Q: The target is a bacterial carrier domain-containing protein, or one domain of it: MINAEKIIEIISSTGVVKDMSKFDPKKSFSDNGIDSLDSFTVFLAVEEQLGVKFSDEESVKIKSAAEMVDLLNSR

The starting binder is a nanobody, numbered sequentially along its chain: QVQLQESGGGLVQAGGSLRLSCAASGSLRDDDIAGWYRQAPGKQRELVAAIRSALFLGYANSVKGRFTISRDNAANTVYLQMNSLKPEDTAVYYCNVIRPLRPGVGDNYWGQGTQVTVSS

The two are predicted to dock like this:
Amino acid sequence: MINAEKIIEIISSTGVVKDMSKFDPKKSFSDNGIDSLDSFTVFLAVEEQLGVKFSDEESVKIKSAAEMVDLLNSR
Amino acid sequence: QVQLQESGGGLVQAGGSLRLSCAASGSLRDDDIAGWYRQAPGKQRELVAAIRSALFLGYANSVKGRFTISRDNAANTVYLQMNSLKPEDTAVYYCNVIRPLRPGVGDNYWGQGTQVTVSS
């Protein structure tokens, strides 16, 4: 099971979110102020640090950190 | 070893278009990450677009809707189509490829850059 706190820790490590106290994992990356390049960076960081790979279909479907956690745990 | 050579830069009027190409000397792998950076005089180099596949790519907000990154693995080439160019887009544009080897480790390749100048 992938821990949601682990995903949030990885996102924090990328520096794409300026103020993590305002980050809401249930909101979309866009609603958290994360542009497509920043979300691209988050996906790569998660793959690298967890040793997982997102398919193209998964990359399009996942819109939030919460959805990312749910998808990884449903595998 | 991957060597990268950019082409397609030049002088263009505002509102115009340019297409940058980045030819790789070897085969690009599916998990290679290609990107375009730019550096304007007196500014830090910034990433403007990156791609791994047609469905896994991203753009900086300043260029979203105007620039399109793509790659053609058969041609071992990465492209940046730049439309609706603004004087603020004036910079040297660099191609970059990151080749993952293992978690946290990868080879990093850079081109020499191509100048884009957008006149008002």

Where do they meet?

A: On a mostly helical patch of the target, where hydrophobic L37, F40, F43 and L44 lie near acidic E47, E48 and D56. The binder's CDR2 supplies most of the contact. Every structure and outcome here is computed, not measured.

Q: Would the binder bind better or worse after G58R?

A: Far worse, the prediction says. Binder G58 grazes target S36, L37 and F40, and with arginine no reliable pose emerges. There is probably no room for a long side chain.

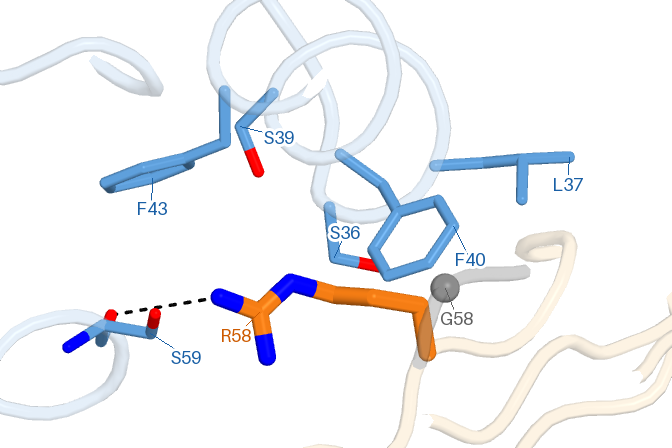
G58R near target S36, L37 and F40, with the old side chain gray, the new one orange and target residues blue. Throughout, dashed lines are the polar contacts of just the one model drawn; the text follows the consensus of the predictions, so the two can differ.

Q: Does G58I help or harm?

A: It harms predicted binding severely. This candidate also lacks a dependable pose, suggesting that bulk is a problem even without charge.

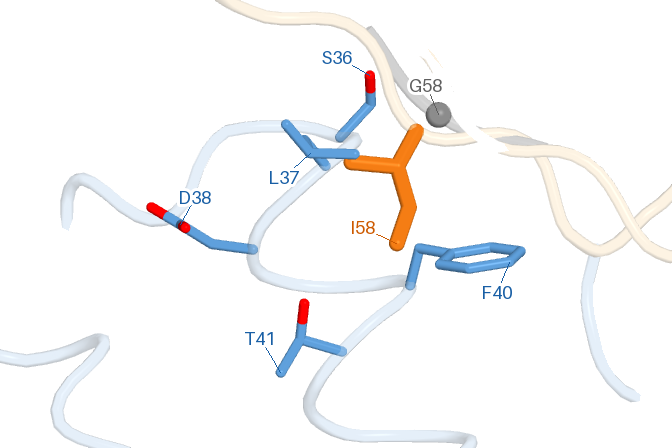
G58I laid onto the earlier pose, beside target S36, L37 and F40.

Q: Which way does binding move with I33L?

A: Sharply downward, as modelled. In CDR1, I33 rests against target F40 and L44, while leucine keeps only L44. The residues are equal in size, so branching seems to matter.

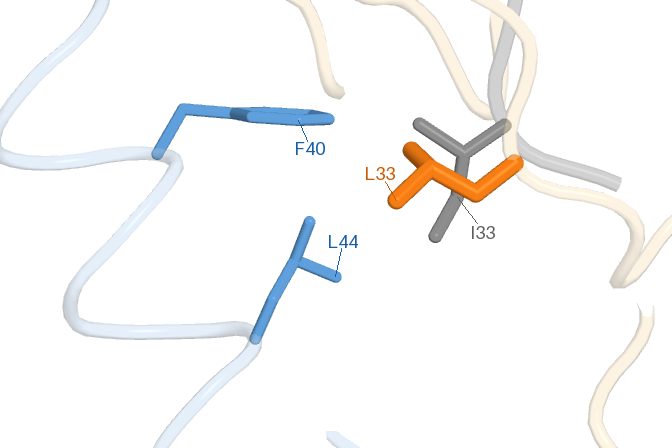
I33L beside target F40 and L44.

Q: Better or worse after R52K?

A: Better, by prediction, and it becomes the baseline. Binder R52 forms a salt bridge with target E47 but sits near the target's positive K53. Lysine keeps the bridge, avoids that likely repulsion and packs against target F40. Binder L55 gains a backbone hydrogen bond to target D56 and contact with V60, while binder F56 reaches target E47.

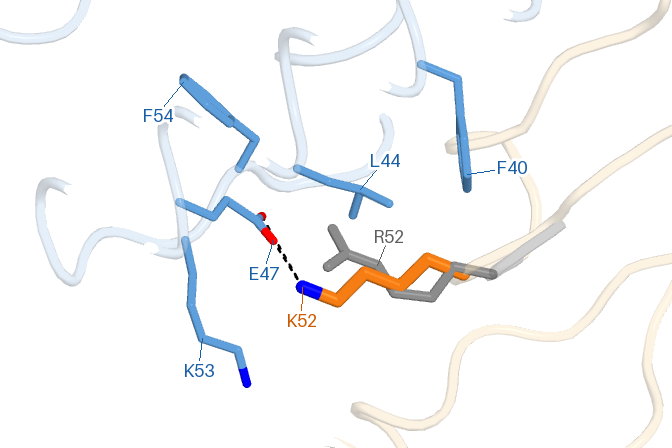
R52K among target F40, E47 and K53.

Q: Do L55A, P100V and G104T together help or harm?

A: They are predicted to harm greatly. Binder L55 lies against target D56 and V60, binder G104's backbone bonds to target E48, and P100 has no steady partner. The candidate has no trustworthy pose, and no single mutation can be blamed.

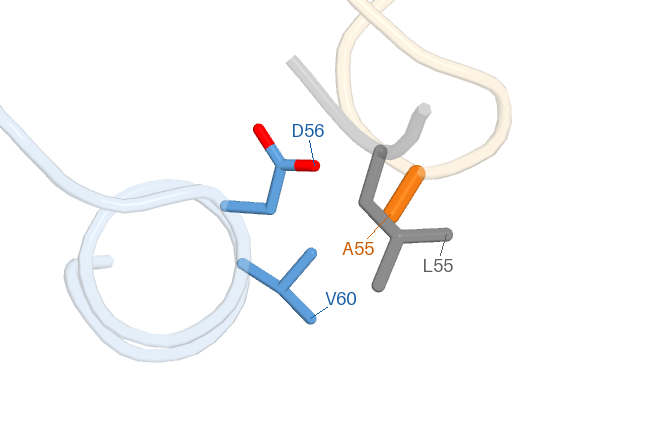
L55A beside target D56 and V60.

Q: What direction does S53F take binding?

A: Steeply downward, in the prediction. Binder S53 hydrogen-bonds to target D56, whereas phenylalanine only leans on it. Binder A54 gains a backbone bond to that aspartate, but F56 loses target E47. A nonpolar ring is probably a poor partner for a carboxylate.

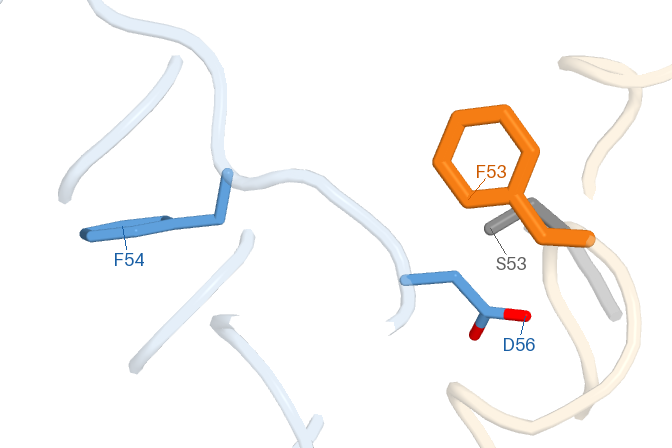
S53F beside target F54 and D56.

Q: Would G106K bind better or worse?

A: Neither; predicted binding is similar, so the baseline stays. This CDR3 position goes from no steady contact to a salt bridge with target E48, but binder G104 loses its bond to that glutamate. The changes may cancel.

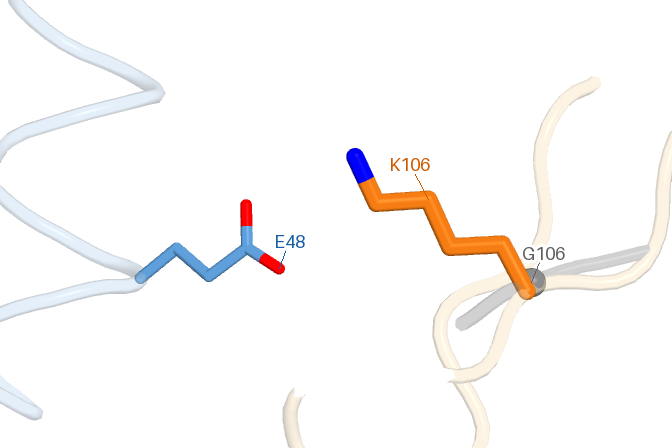
G106K with target E48.

Q: Does combining K52R, L55A and G106K help or harm?

A: It harms computed binding. Arginine keeps target E47 and bonds to the backbone of target F54, but leaves F40 and again approaches K53. Alanine still touches target D56, losing its backbone bond there and its contact with target V60. Binder K106 replaces G104 at target E48, and binder F56 loses contacts with target E47 and D56. The cost may be shared.

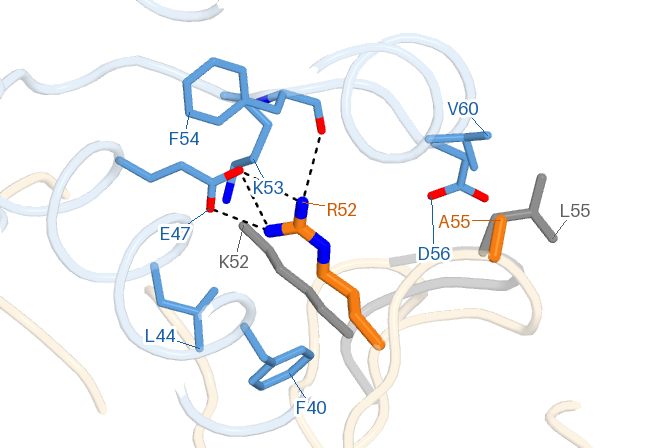
K52R and L55A among target F40, E47, K53, D56 and V60.

Q: Which direction for G58E?

A: Far downward, as predicted, with no credible pose. Positive, hydrophobic and negative replacements now fare alike, suggesting that glycine's smallness is what suits target S36, L37 and F40.

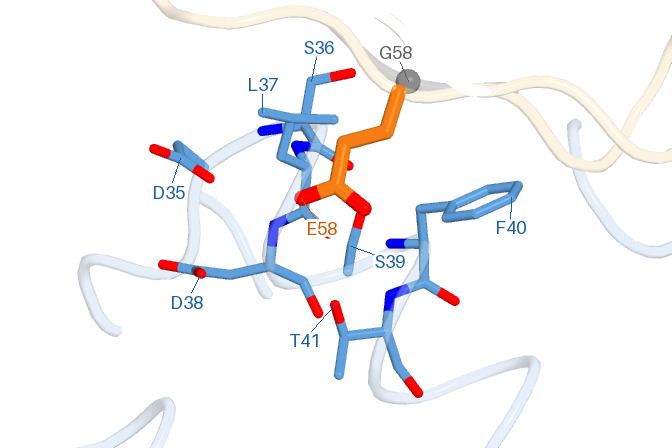
G58E laid onto the earlier pose, near target S36, L37 and F40.

Q: Better or worse with A50S?

A: Neither, it is expected to be similar, and alanine stays. Both side chains pack against target F40, so a small hydroxyl seems tolerated.

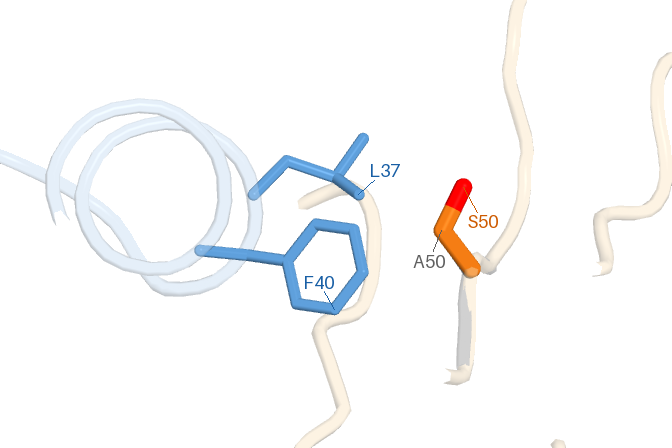
A50S beside target L37 and F40.

Q: Tell me plainly whether A54R helps or harms.

A: It helps predicted binding and joins R52K in the baseline. Both residues only brush target D56, so contacts don't explain the gain. Longer-range attraction to that acid is one possibility.

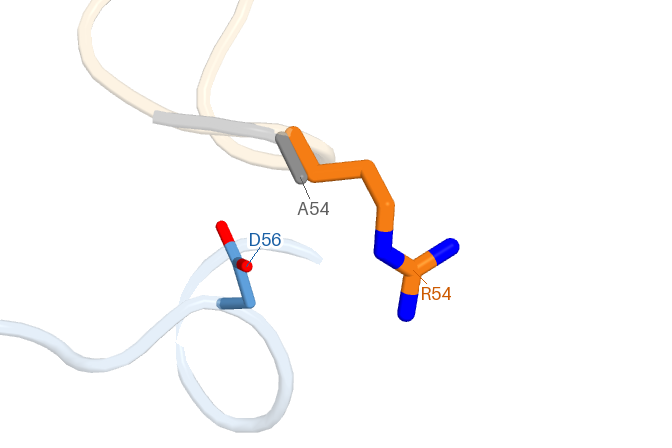
A54R near target D56.

Q: Where does F56I send binding?

A: A long way down, as modelled. Binder F56 nestles among target F40, F43, L44, E47 and S59, with a backbone bond to D56. Isoleucine yields no reliable pose, and presumably cannot fill the space of the broad aromatic ring.

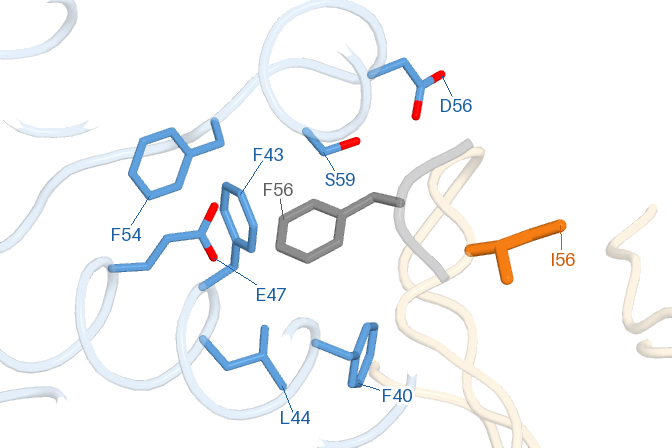
F56I laid onto the earlier pose, among target F40, F43, L44 and S59.

Q: Is R54H better or worse?

A: Worse, by prediction. Histidine skims target D56 much as arginine does. It is mostly uncharged, which fits the idea of attraction at a distance.

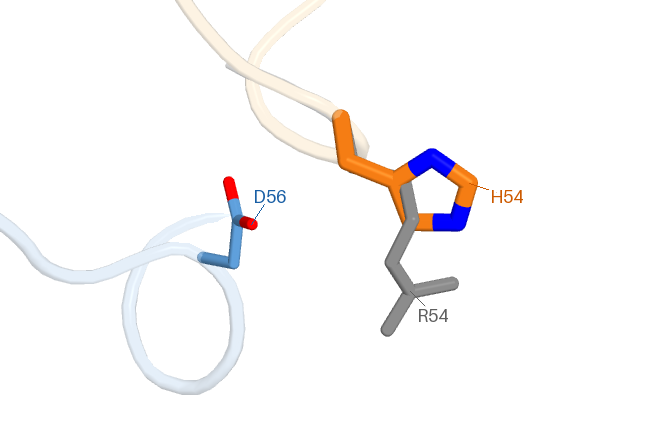
R54H near target D56.

Q: Does S53V help or harm?

A: It harms modelled binding badly, leaving no convincing pose. Valine lacks the hydroxyl that bonds to target D56. Together with S53F, this points to a need for that hydrogen bond.

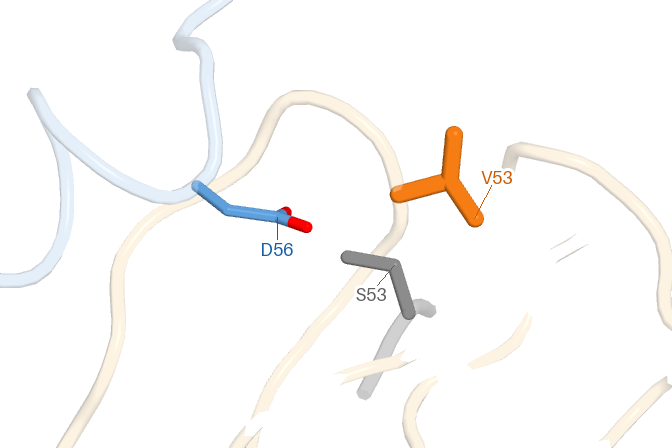
S53V beside target D56.

Q: Which way with D31G, K52I and Y59W?

A: Predicted binding falls steeply. In the baseline, binder D31 and K52 form salt bridges with target K53 and E47, and binder Y59 makes backbone bonds to target S36 and L37. The candidate cannot be placed reliably. Losing the charges is a plausible cause, but nothing isolates it.

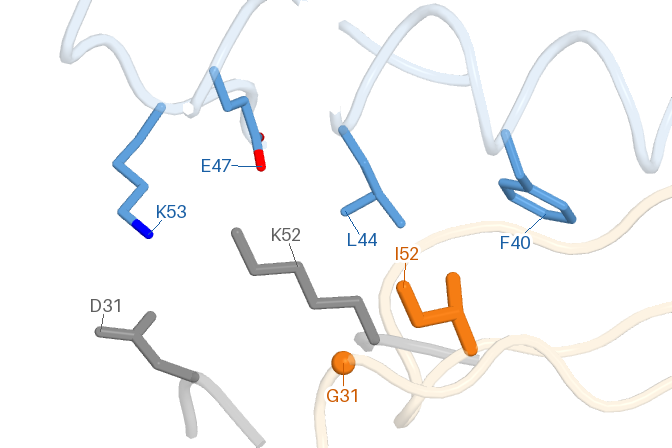
K52I and D31G among target F40, E47 and K53.

Q: Better or worse after D31R, I51A and L55W?

A: Far worse, as computed, with no dependable pose. Arginine could repel target K53, and tryptophan could crowd target D56 and V60. Binder I51 hardly meets target F40, but may support the nanobody's fold. These effects can't be separated.

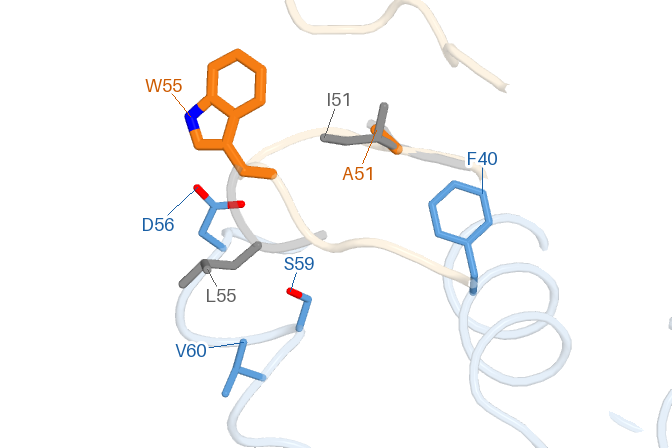
L55W and I51A laid onto the earlier pose, near target F40, D56 and V60.

Q: Do I51L, S53R and Y59F help or harm?

A: They are expected to harm heavily. Binder position 51 still only grazes target F40. Arginine trades serine's bond to target D56 for a salt bridge with target E47 and a bond to the F54 backbone, while binder F56 loses that glutamate. Binder F59 keeps the bond to target S36 but loses L37. The new contacts apparently don't repay those displaced.

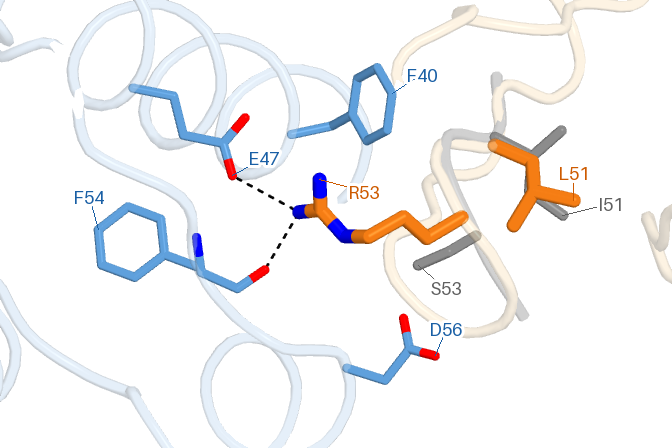
S53R and I51L among target F40, E47, F54 and D56.

Q: What is the direction for R54N?

A: Strongly downward, in the prediction. Asparagine loses even the light touch on target D56. Binder K52 leaves target F40, and binder L55 loses target V60 and its backbone bond to D56. Position 54 may therefore influence how the whole loop sits.

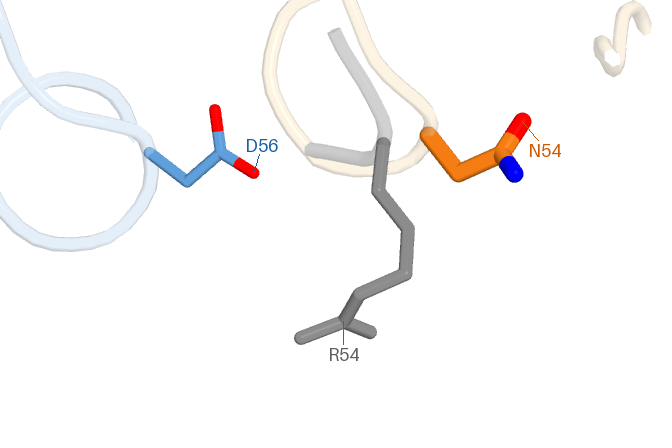
R54N near target D56.

Q: Would R29F, A50V and G106K bind better or worse?

A: Better, by prediction, and all enter the baseline. Valine packs against target F40 as alanine does, perhaps more snugly. Binder positions 29 and 106 have no steady contact before or after, while F56 loses target L44 and G104 loses target E48. The contacts don't explain the gain, and no mutation earns the credit alone.

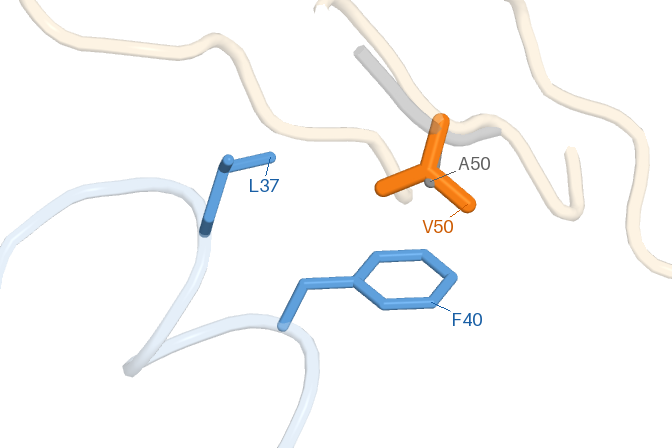
A50V beside target L37 and F40.

Q: Which design comes out best overall?

A: The one carrying R29F, A50V, R52K, A54R and G106K. Its interface is confidently modelled, and it is predicted to bind far better than the start: QVQLQESGGGLVQAGGSLRLSCAASGSLFDDDIAGWYRQAPGKQRELVAVIKSRLFLGYANSVKGRFTISRDNAANTVYLQMNSLKPEDTAVYYCNVIRPLRPGVKDNYWGQGTQVTVSS

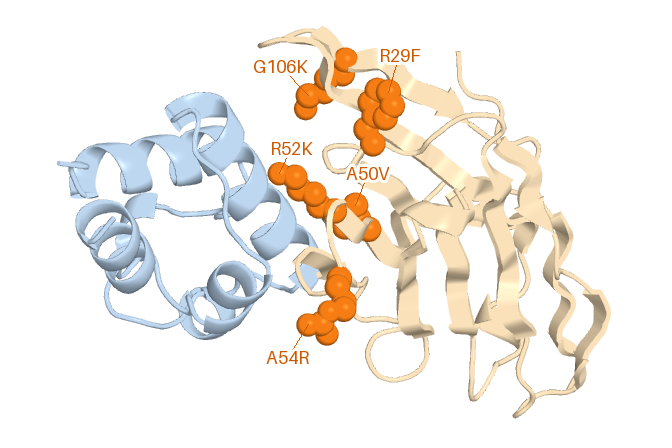
The final complex, with the target pale blue, the binder pale orange and side chains that differ from the start as orange spheres.

Q: What does this target want from a binder?

A: The predictions favor hydrophobic cover bordered by matched polar groups. The binder's aromatic F56 lies against target F40 and F43, with binder I33 and V50 also on F40, L47 on target L37, and L55 on target V60. Around them, binder K52 pairs with target E47, D31 with target K53, and the small hydroxyl of S53 with target D56. Binder R54 is the preferred neighbor of that aspartate, and Y59 makes a backbone bond to target S36.

They disfavor replacing the binder's glycine at 58, putting larger residues in place of serine at 53, losing the ring at 56, changing the branching at 33 or giving up arginine at 54. An added salt bridge offers no assured gain when it displaces an existing contact.